# Side-chain preferences of a minibinder against an Oceanospirillales SCP2 domain-containing protein

The site on this SCP2 domain-containing protein from Oceanospirillales posed a problem of mixed chemistry. Its helices displayed a nonpolar patch of methionine, phenylalanine, leucine and valine, bordered by charged and mostly basic side chains. A binder had to shield the patch from water while accommodating the charges around it.

Target sequence: MSEAITVSRVIEKLSSRFIAKNSVDINSTYQFQLHDAEDFYFTIANQSLLVETGNHSDPDITLILDSETFIRVVTGEQDGMSAFLKGQLRAEGNVMLATKLGKFFSKEKQS

Starting 80-residue minibinder: SAADEALIDNLEELAEMAQRERRNMAREGVDPEHRDFISVLLRRVEEQVDELERRIGGGNPRVKRIRRRARRVKRKLDAQ

Predicted starting complex, target first:
């Protein structure tokens, strides 16, 4: 059986890896449209993270990618701009927010 | 090749993104983080164009236009 790192498992861990101090003055909703998994979004406001499945009615940025690319970008295994250039990631909306995504989550758990 | 054409398409979009963001910053006021973002985009475009031209030669008109746009955006960014 191949090991699958599911989007659900990564979403479950996002809160424990969220770096609140890197989100000062951020009030934004990131929509993720996944080719091979359930869509989800997260909202960053008041140095807090809320993650929900489904689609937000008015996201600030939408990222379109497959689950494997999402996991590599969020975990830091792949640079998001490299993913974009390879056609593995598309961004719509406030694209400057896309580069901040890598700043919000650590490779290690936060308490 | 098809892979090269896809790369050229994405580089063109990245250069256009840098141009749009520079125009946005000029309108909204200079912000060091925004400036750094645009600089990173432009550096990546230049690096990838250089590597691409090493592989396929310097005669591709689309690649020439991408480099020209990136350099124009950089020149305007430096003037801000």

All structures and effects reported here came from a computational model's assessment of the interface, and none was measured.

The starting design engaged the site through its first two helices. Each mutant was built on, and ranked against, the current lead, meaning the best design up to that point. Replacements were carried forward only where stated.

## Positions facing the charged rim

R44Y replaced a helix 2 arginine that formed a salt bridge with target Asp79 and lay against Met81 and Leu85. After this replacement, the binder showed a predicted loss in affinity relative to the starting design. The mutant could not be placed reliably on the target, so removal of the salt bridge was only a possible cause.

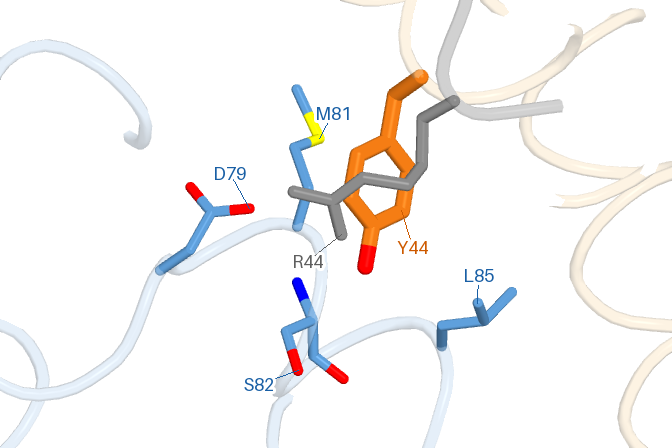
R44Y is shown with the old side chain in gray, the new one in orange, and target Asp79, Met81, Ser82 and Leu85 in blue. Here and below, any dashes link polar atoms that lie close in one sampled model; some don't hold up in repeat predictions, and the text doesn't count them.

E13R reversed the charge of a helix 1 glutamate that touched target Phe84 and paired with Arg90. Relative to the starting design, it strengthened the modelled association, and the mutant became the current lead. Arg13 rested against target Arg90 despite their like charges. Binder Phe37 gained contacts with target Met81 and Phe84, and binder Glu21 with Val95, while binder Asn10 and Leu11 lost their packing against Leu85, and Leu14 against Met81. The benefit probably arose from this reseating on the patch, since the local electrostatics looked less favorable.

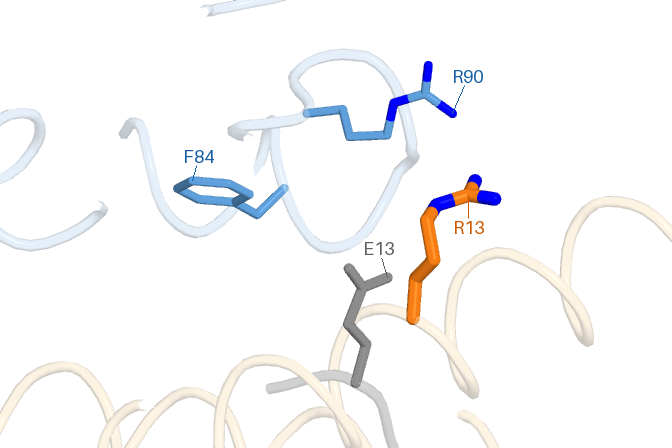
E13R is shown with target Phe84 and Arg90.

## Helix 1 and the start of helix 2

L14M altered a binder leucine that sat against target Phe84 and Leu85. The current lead was predicted to remain by far the better binder if this replacement was made. No dependable binding geometry emerged. Because methionine is also nonpolar, the result suggested that the branched shape of leucine mattered in addition to its hydrophobicity.

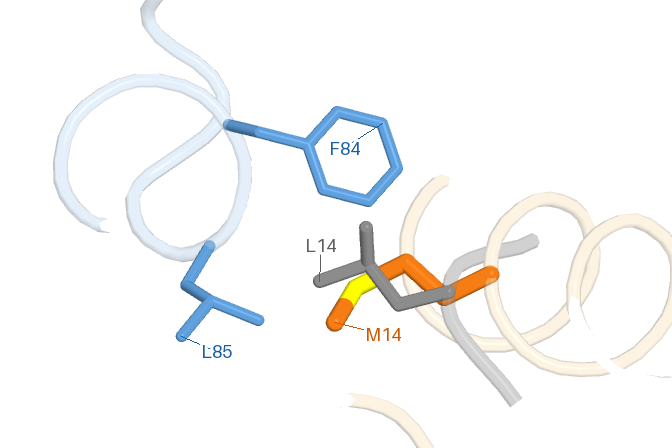
L14M is shown with target Phe84 and Leu85.

E21H put an imidazole ring in place of a binder glutamate that touched target Val95. The resulting complex was predicted to be looser than that of the current lead. His21 contacted target Asn94 and Val95 and hydrogen-bonded to the Gly93 backbone, and binder Phe37 also reached Val95. However, binder Glu33 lost its salt bridge to target Lys103. The contacts, mostly gains, did not clearly explain the decline.

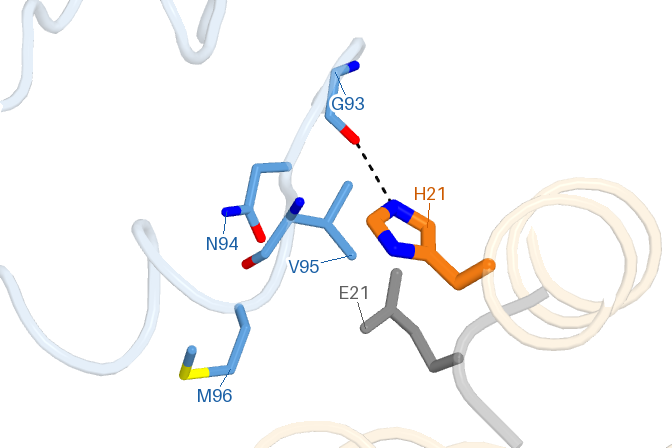
E21H is shown with target Gly93, Asn94, Val95 and Met96.

E33Q neutralized the helix 2 glutamate that paired with target Lys103. After the replacement, the binder showed parity in computed affinity with the current lead, which was retained. Gln33 made no persistent contact with the target. The salt bridge therefore appeared to contribute little, as is common for ion pairs exposed to water.

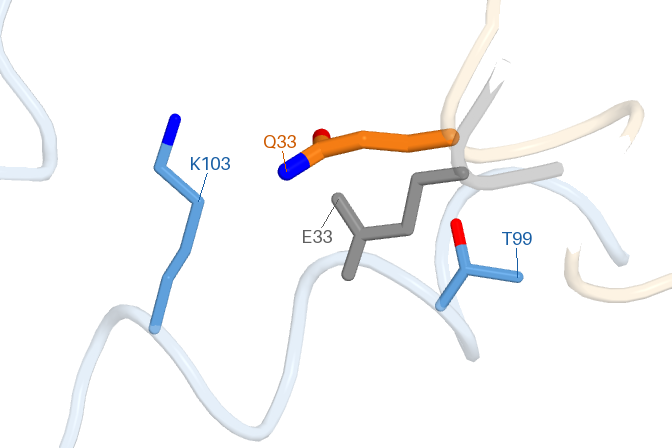
E33Q is shown with target Thr99 and Lys103.

L14R/E21L changed both the binder leucine beside target Phe84 and Leu85 and the glutamate beside target Val95. Relative to the current lead, the pair greatly weakened the predicted association, and the model found no reliable arrangement of the complex. A charge forced against the nonpolar patch at position 14 was a plausible cause, given the sensitivity seen with L14M, but the effect of Leu21 could not be separated.

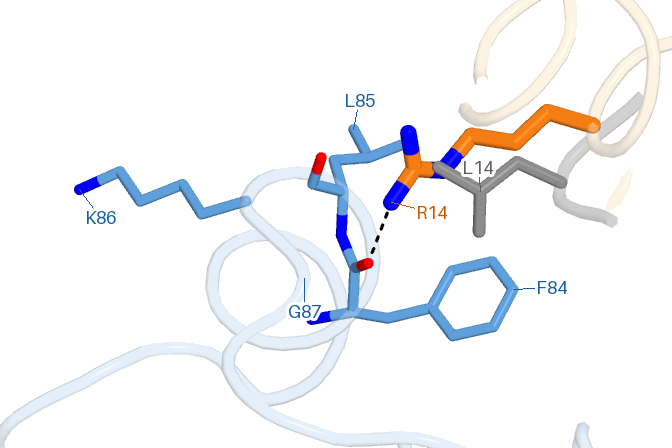
L14R is shown with target Phe84, Leu85, Lys86 and Gly87.

E21W/D31Y introduced aromatic rings at binder Glu21, which touched target Val95, and at Asp31, a binder loop residue with no lasting target contact. With both in place, the current lead was still expected to be the better binder. Trp21 kept the Val95 contact, and Tyr31 did not engage the target. The added bulk apparently found no new partners, although neither replacement could be blamed individually.

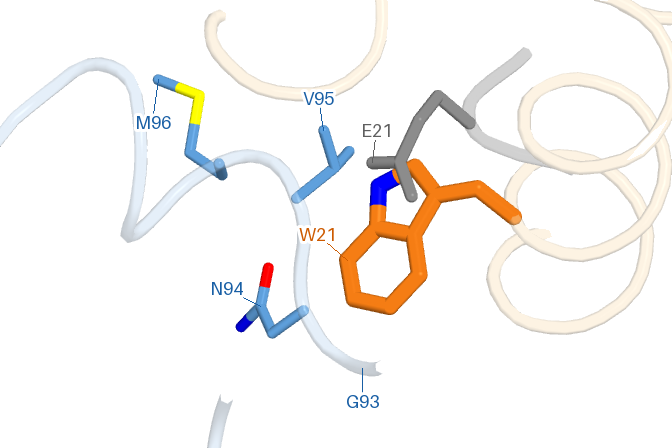
E21W is shown with target Gly93, Asn94, Val95 and Met96.

R13E/D31Y combined the same loop replacement with a return to glutamate at binder position 13, where arginine had rested against target Arg90. The modelled complex was looser than that of the current lead. Glu13 touched target Phe84, and Tyr31 again made no stable contact. Binder Asn10, Leu11 and Leu14 recovered their earlier packing, while Phe37 lost target Met81 and Phe84, and Glu33 lost Lys103. This near reversal of the E13R pattern suggested that position 13 influenced how the binder sat, though Tyr31 may have added to the loss.

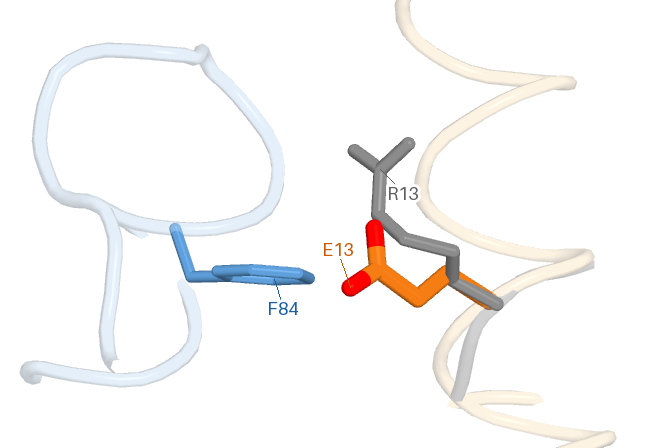
R13E is shown with target Phe84, with the previous binder superimposed on the new pose.

H34I exchanged a binder histidine lying against target Met96 for a branched aliphatic residue. After this replacement, the binder showed a loss in predicted affinity relative to the current lead. Ile34 still touched Met96, so the contacts offered no explanation. A flat, partly polar ring may simply have suited that methionine better.

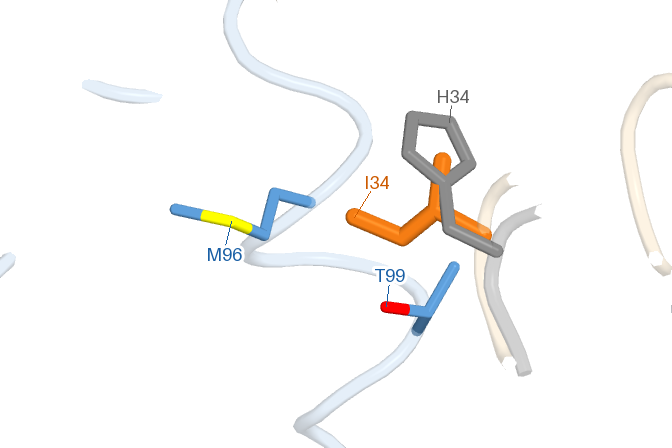
H34I is shown with target Met96 and Thr99.

## Helix 2 across the nonpolar patch

R44Y was next made in the lead carrying Arg13, where binder Arg44 touched only target Leu85. Relative to that lead, it strengthened the predicted association and was carried forward. Tyr44 kept the Leu85 contact, binder Phe37 gained target Val95, and binder Leu41 moved from Met81 to Phe84. Binder Asn10 lost a hydrogen bond to the target Phe84 backbone. The same replacement had been unfavorable in the starting design, where Arg44 paired with target Asp79. With no such pairing to sacrifice, an aromatic ring was probably the better neighbor for Leu85.

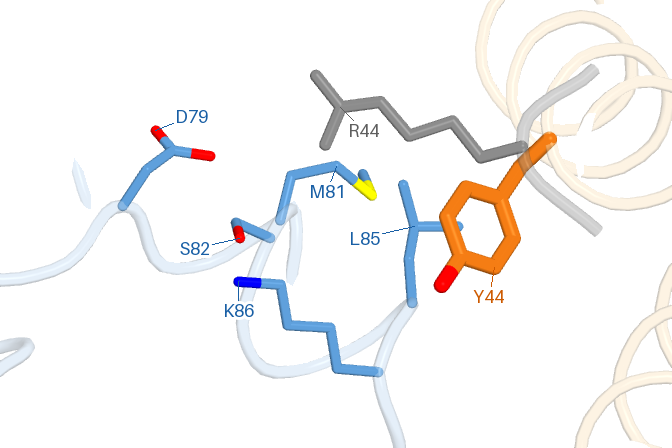
R44Y is shown with target Asp79, Met81, Ser82, Leu85 and Lys86.

F37V shortened the binder side chain that spanned target Met81, Phe84, Val95, Met96 and Thr99. Against this mutant, the current lead was predicted to be much the better binder. Val37 retained Met81, Met96 and Thr99 but no longer reached Phe84 or Val95, which probably left the middle of the patch poorly filled.

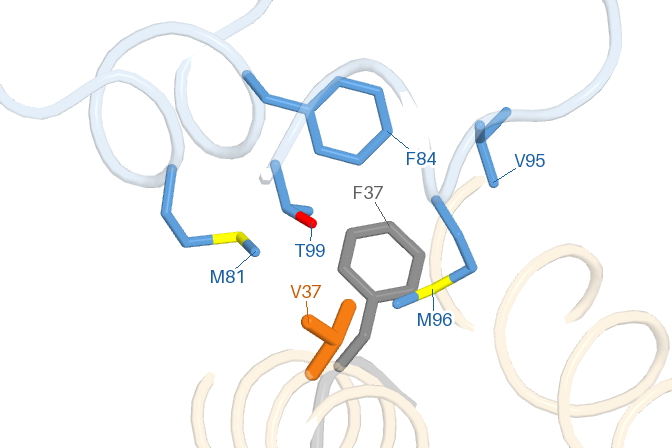
F37V is shown with target Met81, Phe84, Val95, Met96 and Thr99.

E33W placed a large ring at binder Glu33, which in this lead only grazed target Met96 and Lys100. The complex was predicted to be about as tight as before, and the replacement was not kept. Trp33 lay against target Met96 and Thr99 and hydrogen-bonded to the latter. Together with E33Q, this suggested a peripheral position where contacts could be added or removed with little consequence.

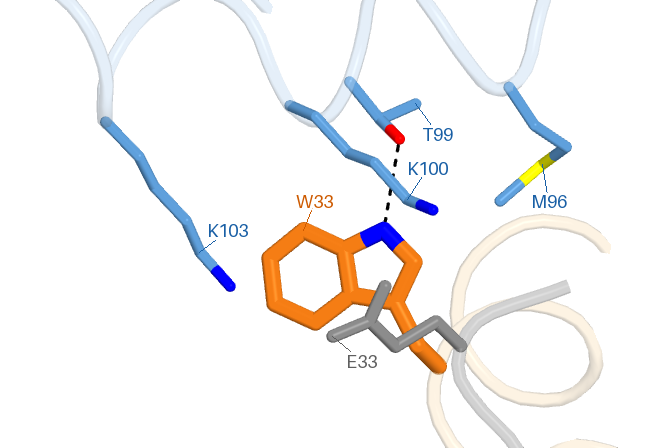
E33W is shown with target Met96, Thr99, Lys100 and Lys103.

V40Q/L41M changed adjacent binder residues: Val40, which touched target Met81 and Leu85, and Leu41, which touched Phe84. After these replacements, the binder showed a gain in computed affinity and became the current lead. Gln40 contacted only Met81, and Met41 stayed on Phe84. No new partner accounted for the gain. Longer, more flexible side chains may have fitted the surface better, but neither was tested alone.

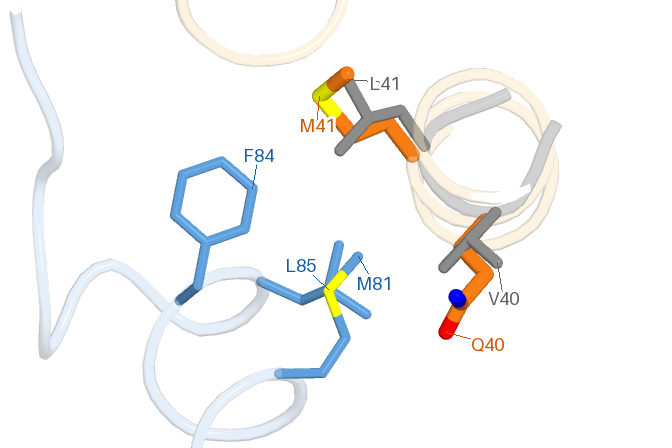
V40Q/L41M is shown with target Met81, Phe84 and Leu85.

F37T/Y44T substituted threonine for two binder rings, one spanning the patch and the other resting on target Leu85. If both were replaced, the current lead was expected to be the far better binder. The mutant shifted on the target, with Thr37 touching only Met96 and Thr99, and Thr44 touching Met81. Binder Leu14 and Met41 both lost target Phe84, while Asn10 and Leu11 gained Leu85 and Glu21 gained Met96. Uncovering Phe84 was a likely cost, as with F37V, although the share of each replacement was unresolved.

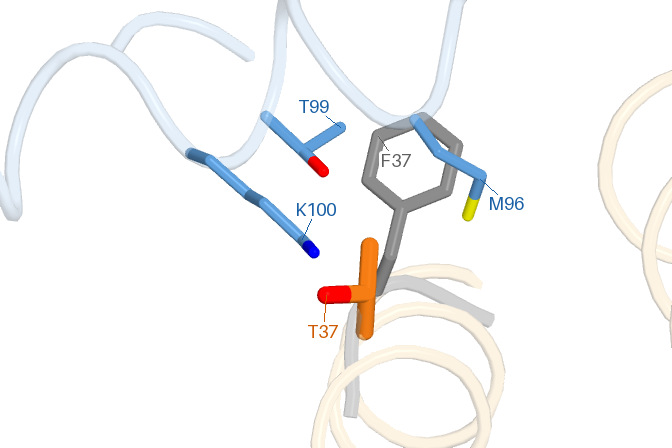
F37T is shown with target Met96, Thr99 and Lys100, with the previous binder superimposed on the new pose.

## Around target Met96, Phe84 and Leu85

N24K/H34L altered binder Asn24, which had no consistent target contact, and His34, which lay against target Met96. The predicted complex was much looser than that of the current lead. Lys24 remained unengaged, Leu34 still touched Met96, and binder Met41 gained target Leu85, none of which explained so large a loss. The result agreed with H34I in suggesting a preference for histidine over aliphatic residues, but a penalty from Lys24 could not be excluded.

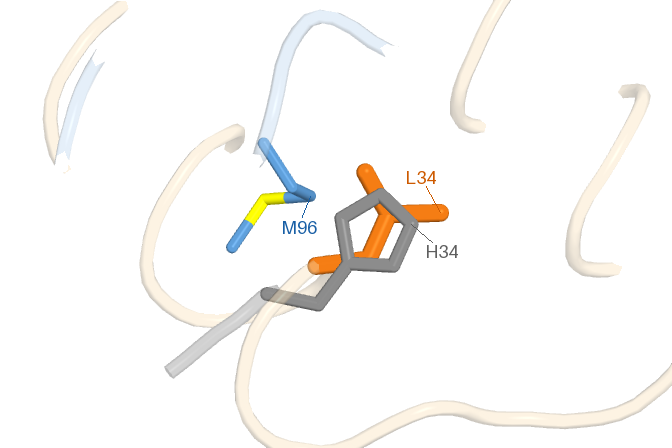
H34L is shown with target Met96.

F37M put a flexible nonpolar chain in place of the binder ring that contacted target Met81, Phe84, Val95, Met96 and Thr99. After this replacement, the binder showed a large loss in predicted affinity relative to the current lead, and its position on the target was uncertain. As with valine, hydrophobicity seemed insufficient without the breadth and rigidity of the ring.

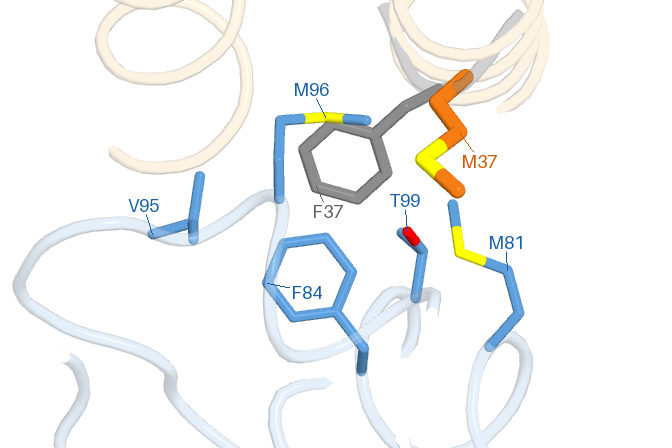
F37M is shown with target Met81, Phe84, Val95, Met96 and Thr99, with the mutant superimposed on the earlier design's pose.

M17W enlarged a helix 1 methionine that touched target Phe84 and Val95. Relative to the current lead, it sharply weakened the modelled association, and no trustworthy placement was obtained. The rigid indole may have been too bulky for a stretch of surface that binder Phe37 also occupied.

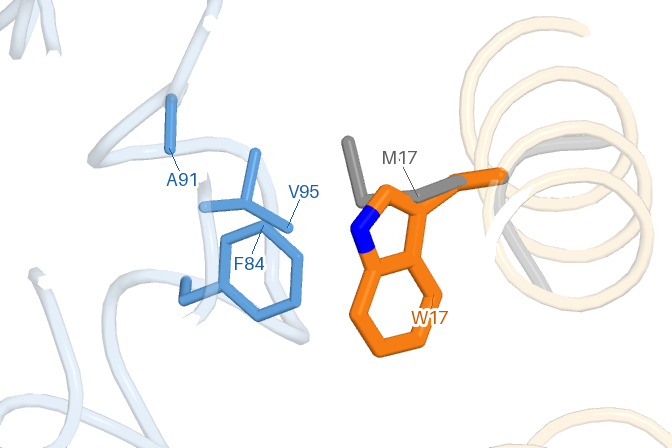
M17W is shown with target Phe84, Ala91 and Val95, with the mutant superimposed on the earlier design's pose.

Y44V exchanged the binder tyrosine on target Leu85 for a small branched residue. With this replacement made, the current lead was predicted to remain the better binder. Val44 touched target Met81 and Leu85, binder Asn10 and Leu11 gained Leu85, and Asn10 hydrogen-bonded to target Arg90. Meanwhile, binder Phe37 lost Met81 and Phe84, and Met41 lost Phe84. Tyrosine thus appeared to help indirectly, by keeping helix 2 seated over Phe84.

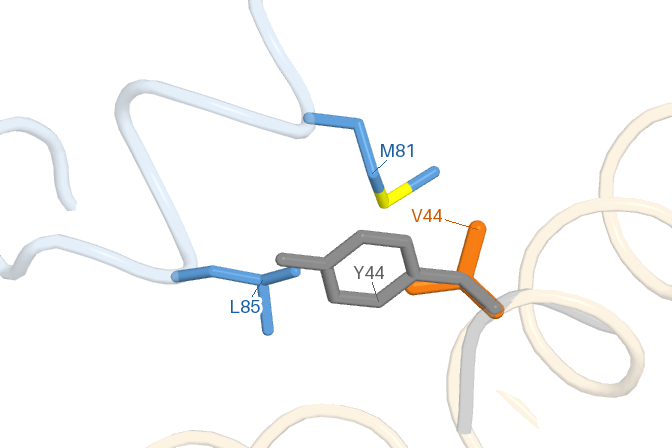
Y44V is shown with target Met81 and Leu85, with the previous binder superimposed on the new pose.

## The interface as a whole

The best design carried E13R/V40Q/L41M/R44Y. Its interface was modelled with confidence, and it was predicted to bind far better than the starting design.

Final sequence: SAADEALIDNLERLAEMAQRERRNMAREGVDPEHRDFISQMLRYVEEQVDELERRIGGGNPRVKRIRRRARRVKRKLDAQ

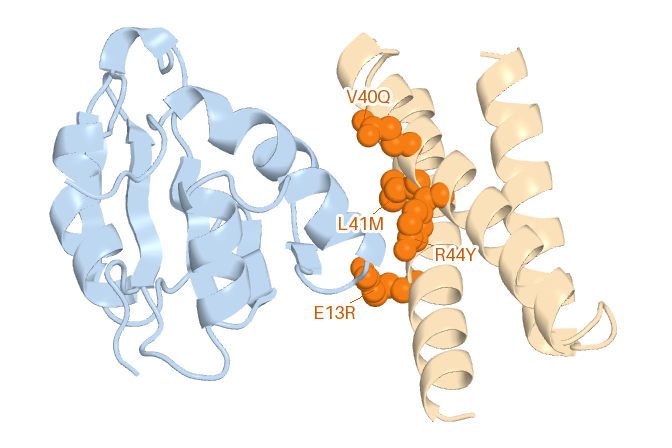
The final complex is shown with the target in pale blue, the binder in pale orange, and side chains that differ from the start as orange spheres.

The predictions favored a binder that covered target Phe84 and its nonpolar neighbors with closely fitting side chains. On the binder, this meant a phenylalanine at 37 spanning the patch, a leucine at 14 against Phe84 and Leu85, and a methionine at 17 against Phe84 and Val95. Histidine was preferred at 34, beside target Met96, and Gln40 and Met41 were favored as a pair. Arginine at 13 and, once it was present, tyrosine at 44 each coincided with broader packing by Phe37.

The predictions disfavored smaller or more flexible residues at binder position 37, methionine and probably a charge at 14, tryptophan at 17, aliphatic residues at 34 and small residues at 44. No mutant that replaced Glu21 matched its lead, whereas position 33 tolerated both glutamine and tryptophan. Overall, the fit over the nonpolar center appeared to matter more than extra contacts or charge pairing at the rim.